Nanobody design against a Variovorax DUF2917 domain-containing protein

Target sequence: MKPNDLPHDVVTVLRQPRRIEPTRETVCVFCLNGTAWITIEGQLDDVILVAGDFHCVQPNQKALLAGMPQCRVLVDAGGSAETGVRG

Starting nanobody, numbered sequentially along the chain: QVQLAESGGGLVQPGGSLRLSCSASGGTVRILIMGWYRQAPGKQRELVASIVLISEDYTNYADSVKGRFTISRDNVEKRVYLEMNNLKPEDTAVYYCNAHSRDGSYWGQGTQVTVSS

Folding the sequences together gives this model.
Amino acid sequence: MKPNDLPHDVVTVLRQPRRIEPTRETVCVFCLNGTAWITIEGQLDDVILVAGDFHCVQPNQKALLAGMPQCRVLVDAGGSAETGVRG
Amino acid sequence: QVQLAESGGGLVQPGGSLRLSCSASGGTVRILIMGWYRQAPGKQRELVASIVLISEDYTNYADSVKGRFTISRDNVEKRVYLEMNNLKPEDTAVYYCNAHSRDGSYWGQGTQVTVSS
Repeated sequence: MKPNDLPHDVVTVLRQPRRIEPTRETVCVFCLNGTAWITIEGQLDDVILVAGDFHCVQPNQKALLAGMPQCRVLVDAGGSAETGVRG
Repeated sequence: QVQLAESGGGLVQPGGSLRLSCSASGGTVRILIMGWYRQAPGKQRELVASIVLISEDYTNYADSVKGRFTISRDNVEKRVYLEMNNLKPEDTAVYYCNAHSRDGSYWGQGTQVTVSS
């Protein structure tokens, strides 16, 4: 059972915030296009990502992701079962 | 410790073309995104193009290169290409290959591209 099946997806996010669902592992958001806005509960400073930036949310953090006014991001939740070796 | 190897830079006349190549080797980390940045003298390093490797081939380009540059990847090897067409003097810079993984970013040593008459 996976807690959320948004782990390896390129998604478009608009102004409507979406929750980054907590997992057992770090969830990393890579901004591909546009501008992304991440807020983390309990933290005063927001994270702003432009293309090429990324930010990783720790498992104990509750975070929202939104576009300003939109972004395209790669969300990687670390739940994949594939090899990391290139050769 | 991913190692990135760049090739394909050089001197070219305005209107000409070059193809840059970057291969990633070593390490056991999964590479999620590869791309190219460039830095001209006196300017900050800027993203030129990127491509997502772990899903659909999503690509992104800086506005200044759209329609002239194309990023692509080799489906078998972790290698990316930057096809640069209709080159302009303003494209003169050191071009750096970049790779992102969950544990950080990796950079190549850079390859010089010079566009001059």

All structures and binding effects described here were predicted by computation, not measured.

The first mutant, I31W+S105W, ranked lower than the starting design. In CDR1, position 31 made no steady contact as either isoleucine or tryptophan. In CDR3, Trp105 packed against the target's Phe54, which serine had only grazed. The binding pose also shifted, so the added bulk may have disturbed the fit. The start remained the baseline.

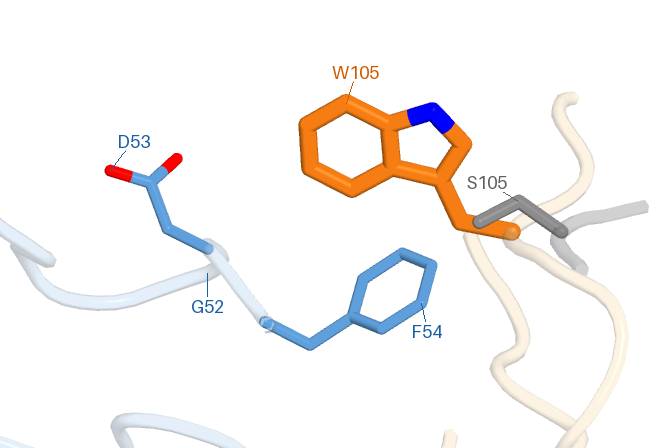
S105W near target Gly52, Asp53 and Phe54, with the old side chain gray, the new one orange and target residues blue. The close-ups each come from a single predicted structure, whose polar contacts are dashed; some don't hold up in repeat predictions, and the text doesn't count them.

I54V increased predicted affinity and became the baseline. This CDR2 residue rested on the target's Leu74 both before and after the swap, while the pose shifted. Valine keeps isoleucine's branched, hydrophobic character with one carbon fewer, which may have let the nanobody settle more comfortably.

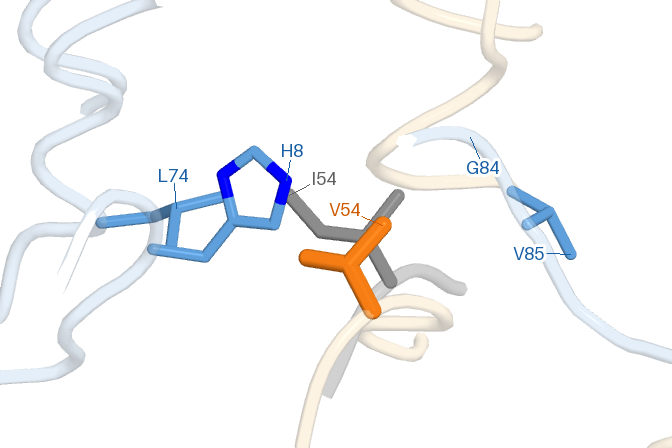
I54V with target His8 and Leu74.

With V52L, predicted affinity decreased. Val52, in CDR2, had packed against the target's Val10 and Leu32, and leucine kept only the Leu32 contact. A new hydrogen bond from binder Arg30 to target His8 did not make up the difference. Leucine branches farther from the backbone, a shape that seemed to suit this hydrophobic patch less well.

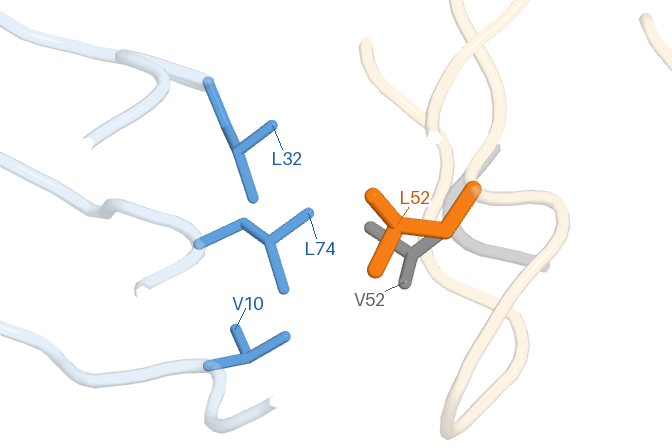
V52L with target Val10, Leu32 and Leu74.

L32Y+Y58H ranked far lower. In CDR1, leucine had touched the target's Phe30 and Asp76, but tyrosine touched only Phe30. In CDR2, Tyr58 had spanned target Val10, Leu32 and Arg72, whereas the smaller histidine reached only Val10. The pose moved, and binder Asn60 came away from target Asn33. Both positions lost packing, so either swap could have been responsible.

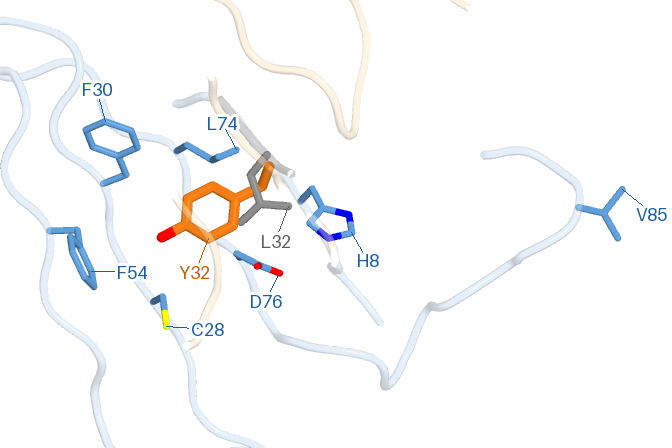
L32Y with target His8, Phe30, Leu74 and Asp76.

H100L+G104A, both in CDR3, ranked higher and was carried forward. His100 had lain against the target's Phe30 and Phe54; leucine kept Phe30 and traded Phe54 for Gly52. Position 104 only brushed Phe54 before and after. Framework Tyr37 now packed on target Ala51 and hydrogen-bonded to the backbone of Ala51 and Gly52. Meanwhile, binder Asn60 lost its hold on target Leu32 and Asn33, and binder Arg102 left target Gly78. Leucine plausibly allowed a closer approach to the target backbone, although this pair alone could not separate the two swaps.

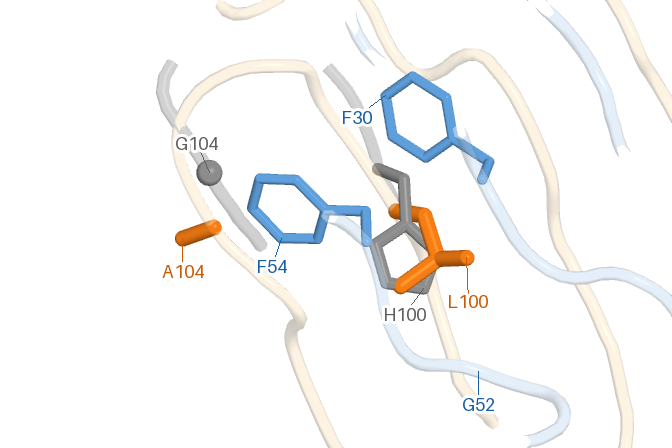
H100L and G104A with target Phe30, Gly52 and Phe54.

V52Y+R102Y ranked far below the new baseline and gave no reliable binding pose. Binder Val52 had sat on target Val10 and Leu32. Arg102, in CDR3, had formed a salt bridge with the target's Asp76, hydrogen-bonded to the backbone of Thr26 and Asp76, and packed against Cys28. Tyrosine cannot supply that positive charge, and its ring may also have crowded position 52.

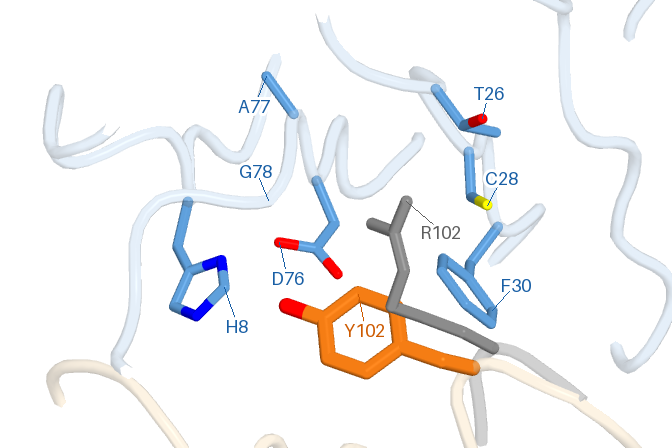
R102Y overlaid on the baseline pose, with target Thr26, Cys28 and Asp76.

Predicted affinity fell sharply with L32F+L100S. The binder's Phe32 kept leucine's contacts with target Phe30 and Asp76 and added His8 and Leu74. Ser100 still touched target Phe30 but no longer reached Gly52. Serine may have been too small for that space, or the new ring an awkward fit despite its wider reach.

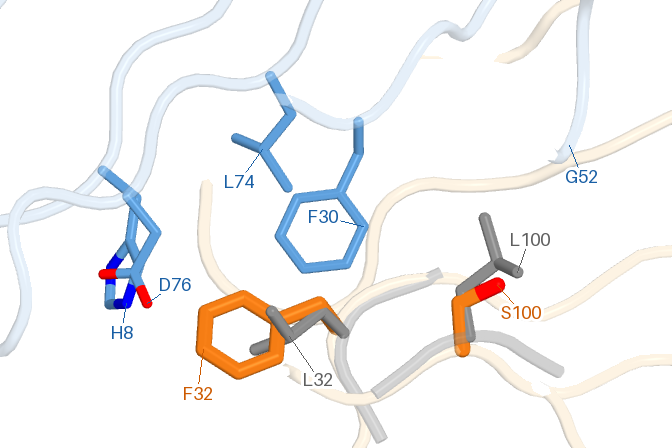
L32F and L100S with target His8, Phe30, Gly52, Leu74 and Asp76.

R102S alone caused a large decrease in predicted affinity. Serine stayed against the target's Cys28 but lost the Asp76 salt bridge and the hydrogen bonds to the Thr26 and Asp76 backbone. Binder Tyr37 also stopped packing on target Ala51. Arginine's long, charged side chain appeared to be an anchor that a short hydroxyl could not replace.

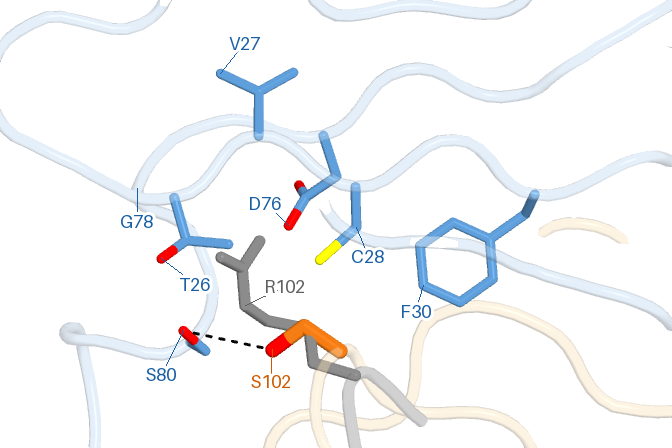
R102S with target Thr26, Cys28 and Asp76.

V54S+L100Q left the ranking about unchanged, and the baseline stayed. Binder Val54 by then only skimmed target Leu74, and serine made no steady contact. Gln100 preserved leucine's packing on target Phe30 and Gly52 and added a hydrogen bond to the Gly52 backbone. The backbone of binder Thr59 gained a hydrogen bond to target Arg72, while binder Tyr37 lost its bond to target Ala51. Position 100 thus seemed to tolerate a polar side chain of roughly leucine's size.

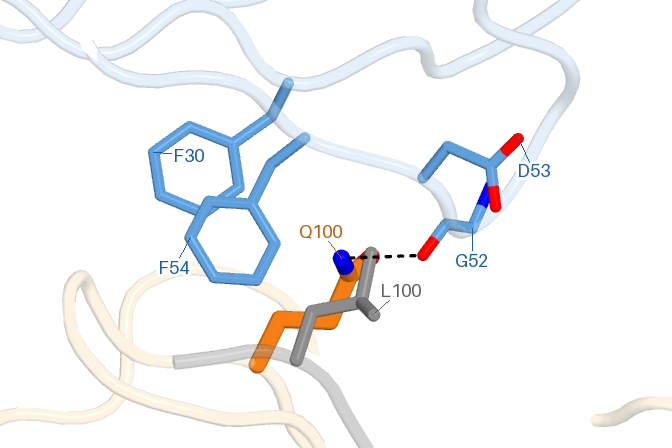
L100Q with target Phe30, Gly52 and Phe54.

I31L+L100F ranked much lower. Binder position 31 again had no lasting contact with either side chain. Phe100 kept target Phe30 and Gly52 and reached Phe54 as well, but binder Tyr37 lost its hydrogen bond to the target's Ala51 backbone. That bond had also gone in the previous mutant without a net penalty, so the contacts did not explain the drop. A rigid ring at 100 may have fitted poorly, or Ile31 may have supported its own loop.

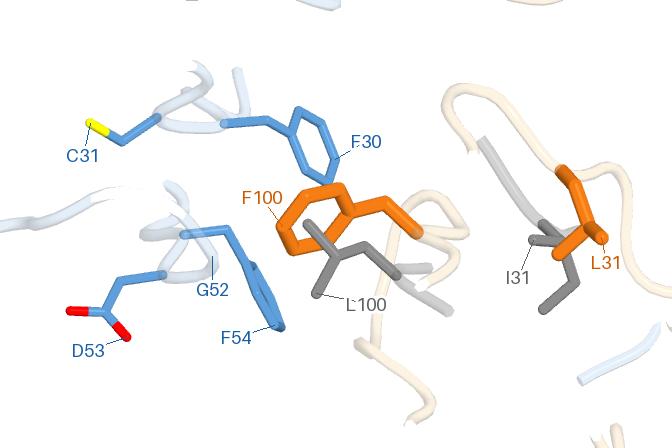
L100F and I31L with target Phe30, Gly52 and Phe54.

For S101T+R102K, predicted affinity decreased steeply and no dependable pose emerged. Binder Ser101 had only lightly touched target Phe30 and Phe54. Lysine retained the charge at 102 but lacks arginine's flat guanidinium group, which can donate hydrogen bonds in several directions. Charge alone may therefore have been insufficient around target Thr26 and Asp76, though the branched threonine could also have distorted CDR3.

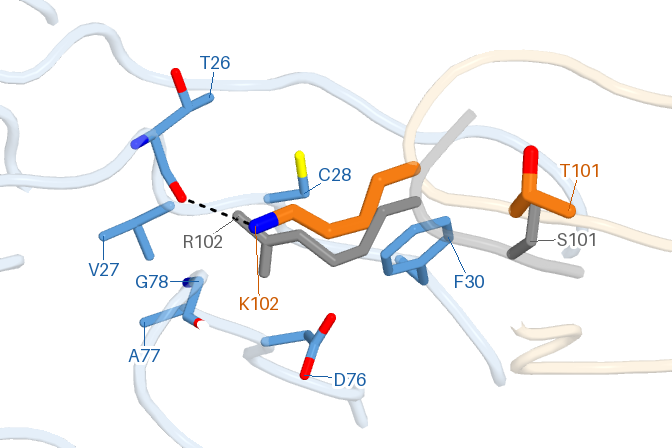
R102K and S101T with target Thr26, Cys28, Phe30 and Asp76.

D103N made no appreciable difference to predicted affinity and was not kept. Aspartate and asparagine alike made only glancing contact with the target's Phe54, suggesting that the negative charge at this CDR3 position contributed little.

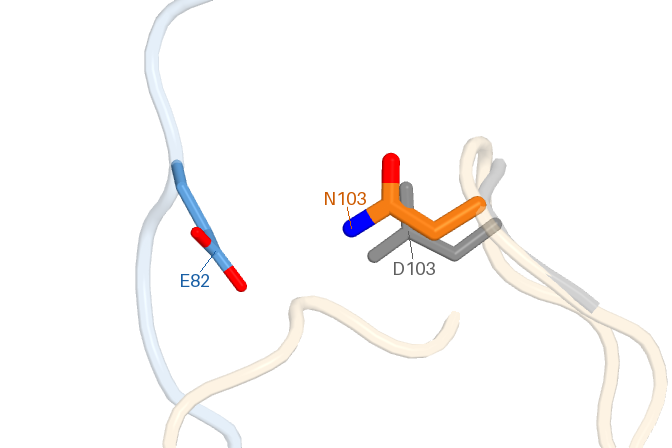
D103N with target Glu82.

I33V+E56D increased predicted affinity and became the baseline. In CDR1, Ile33 had packed against target Phe30, Leu32 and Leu74, and valine kept only Leu32. Position 56, in CDR2, had no steady contact in either form. The gains came elsewhere: binder Ser105 hydrogen-bonded to the target's Gly52 backbone and packed on Phe54, and binder Tyr37 packed on target Gly52 while losing its hydrogen bond to Ala51. The smaller valine may have let CDR3 move closer, but neither swap was tested alone.

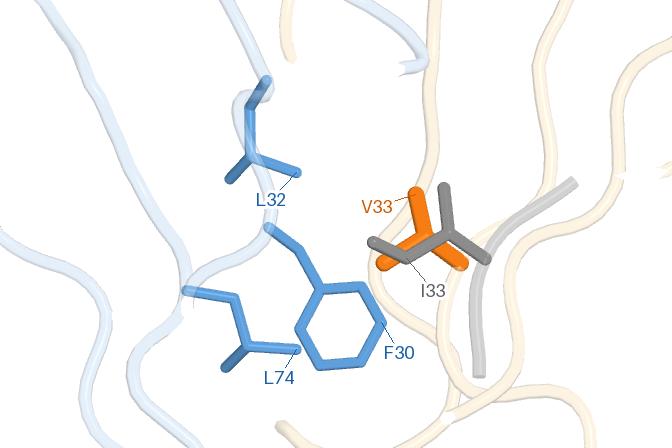
I33V with target Phe30, Leu32 and Leu74.

R30H+D103F ranked far lower. In CDR1, Arg30 had just reached the target's Glu82, and histidine made no steady contact. Phe103 grazed target Phe54 much as aspartate had. Such small contact changes did not account for the result; a weaker charge attraction or an exposed hydrophobic ring might have contributed.

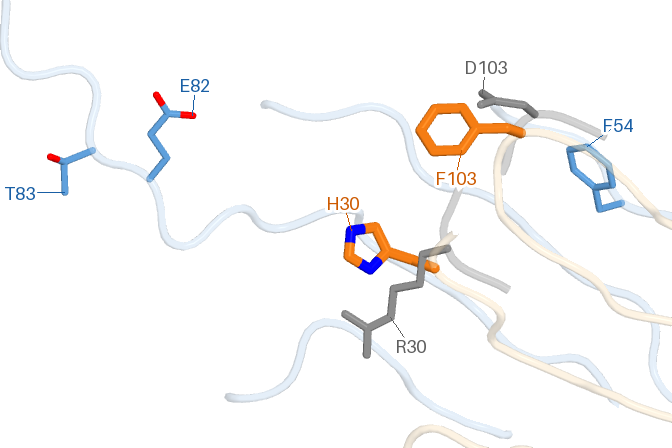
D103F and R30H with target Phe54 and Glu82.

L100H, which restored the original residue, greatly decreased predicted affinity. Histidine kept target Phe30 but turned from Gly52 to Phe54. Binder Ser105 lost its hydrogen bond to target Gly52, binder Leu32 left target Phe30, and framework Leu47 left target Asn33. New packing of binder Val33 on target Phe30 and of binder Arg102 on target Asp76 did not compensate. This single swap showed leucine's advantage in this baseline and, with the phenylalanine mutant, suggested that rings fitted poorly here.

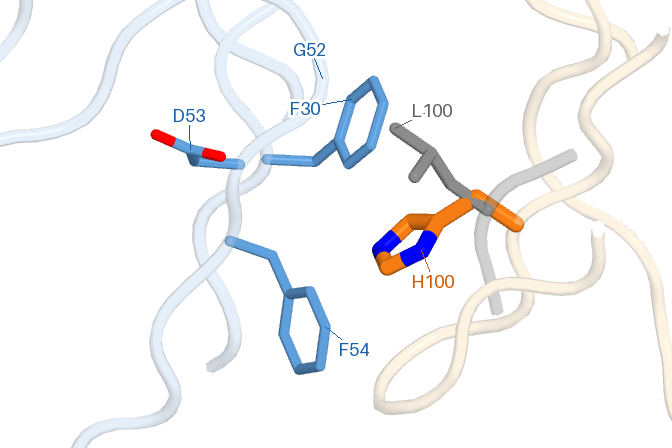
L100H with target Phe30, Gly52 and Phe54.

R102N also ranked far below the baseline. Asparagine only brushed the target's Cys28, Phe30, Phe54 and Cys56, and arginine's salt bridge and backbone hydrogen bonds were gone. An amide can donate hydrogen bonds, but this one was uncharged and probably too short to reach target Thr26 and Asp76.

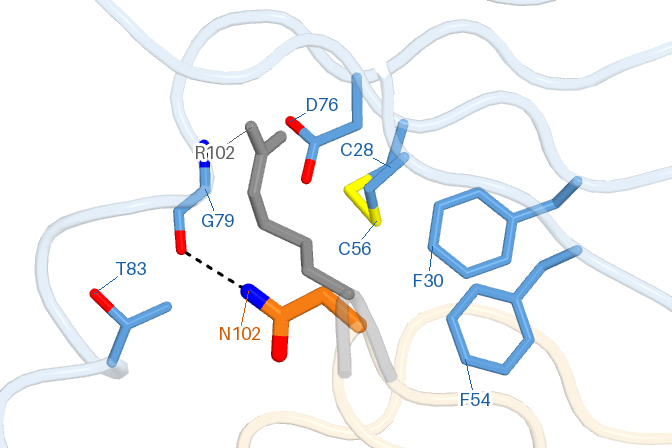
R102N with target Cys28, Phe30, Phe54, Cys56 and Asp76.

V33P+S105F brought a large drop in predicted affinity, and the model could not place the nanobody with confidence. Binder Val33 had rested on target Leu32, and binder Ser105 had engaged target Gly52 and Phe54. Proline restricts the backbone and removes its amide hydrogen, while phenylalanine replaces a small hydroxyl with a bulky ring. Either could have disrupted the fit.

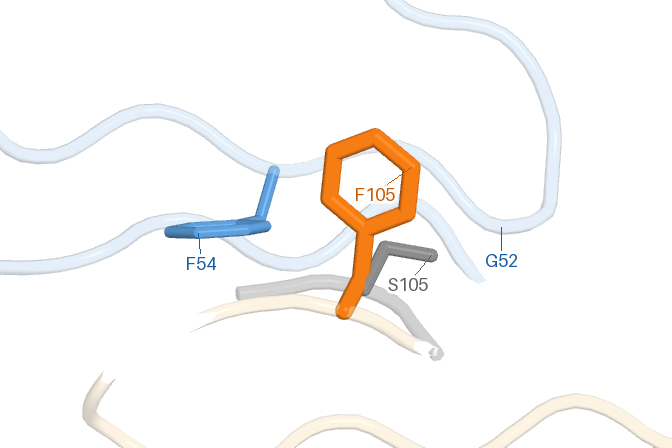
S105F overlaid on the baseline pose, with target Gly52 and Phe54.

R102L+A104F ranked much lower, again without a trustworthy pose. Leucine could form neither arginine's salt bridge to target Asp76 nor its side-chain hydrogen bonds. Binder Ala104 had scarcely touched target Phe54, and any effect of a ring there could not be separated from the loss of arginine.

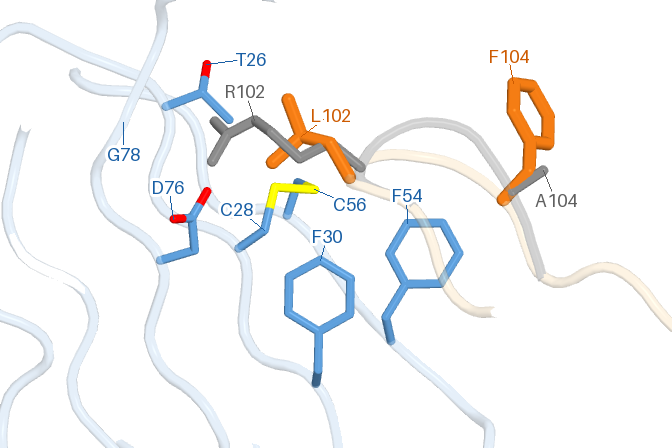
R102L and A104F overlaid on the baseline pose, with target Thr26, Phe54 and Asp76.

The best design carried I33V+I54V+E56D+H100L+G104A. It ranked far higher than the start, and its interface was predicted with confidence.

Final sequence: QVQLAESGGGLVQPGGSLRLSCSASGGTVRILVMGWYRQAPGKQRELVASIVLVSDDYTNYADSVKGRFTISRDNVEKRVYLEMNNLKPEDTAVYYCNALSRDASYWGQGTQVTVSS

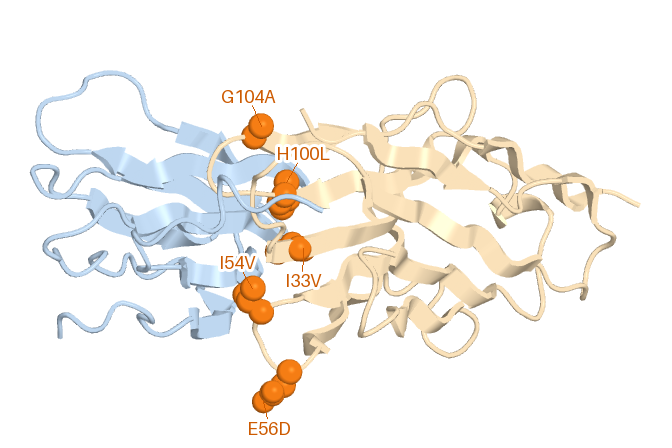
The final complex, with the target pale blue, the binder pale orange and side chains that differ from the start as orange spheres.

Overall, the predictions favored a charged anchor beside modestly sized packing residues. The anchor was binder Arg102, paired with the target's Asp76 and the backbone of Thr26 and Asp76. Every mutant that replaced it ranked far lower. At binder position 100, leucine suited target Phe30 and Gly52, and glutamine seemed tolerable. Binder Tyr37 and Ser105 hydrogen-bonded to the target's Gly52 backbone, with framework Leu47 packed on target Asn33 and Ala51.

Across the target's hydrophobic strand surface of Val10, Phe30, Leu32 and Leu74, the favored binder residues were leucine at 32 and compact valines at 33, 52 and 54. Binder Tyr58 covered target Val10 and hydrogen-bonded to Arg72. The predictions argued against losing Arg102, lengthening Val52 or returning histidine to 100. They also discouraged new aromatic rings in the binding loops, although most of those were tested alongside a second swap. Touching more target residues did not by itself raise predicted affinity.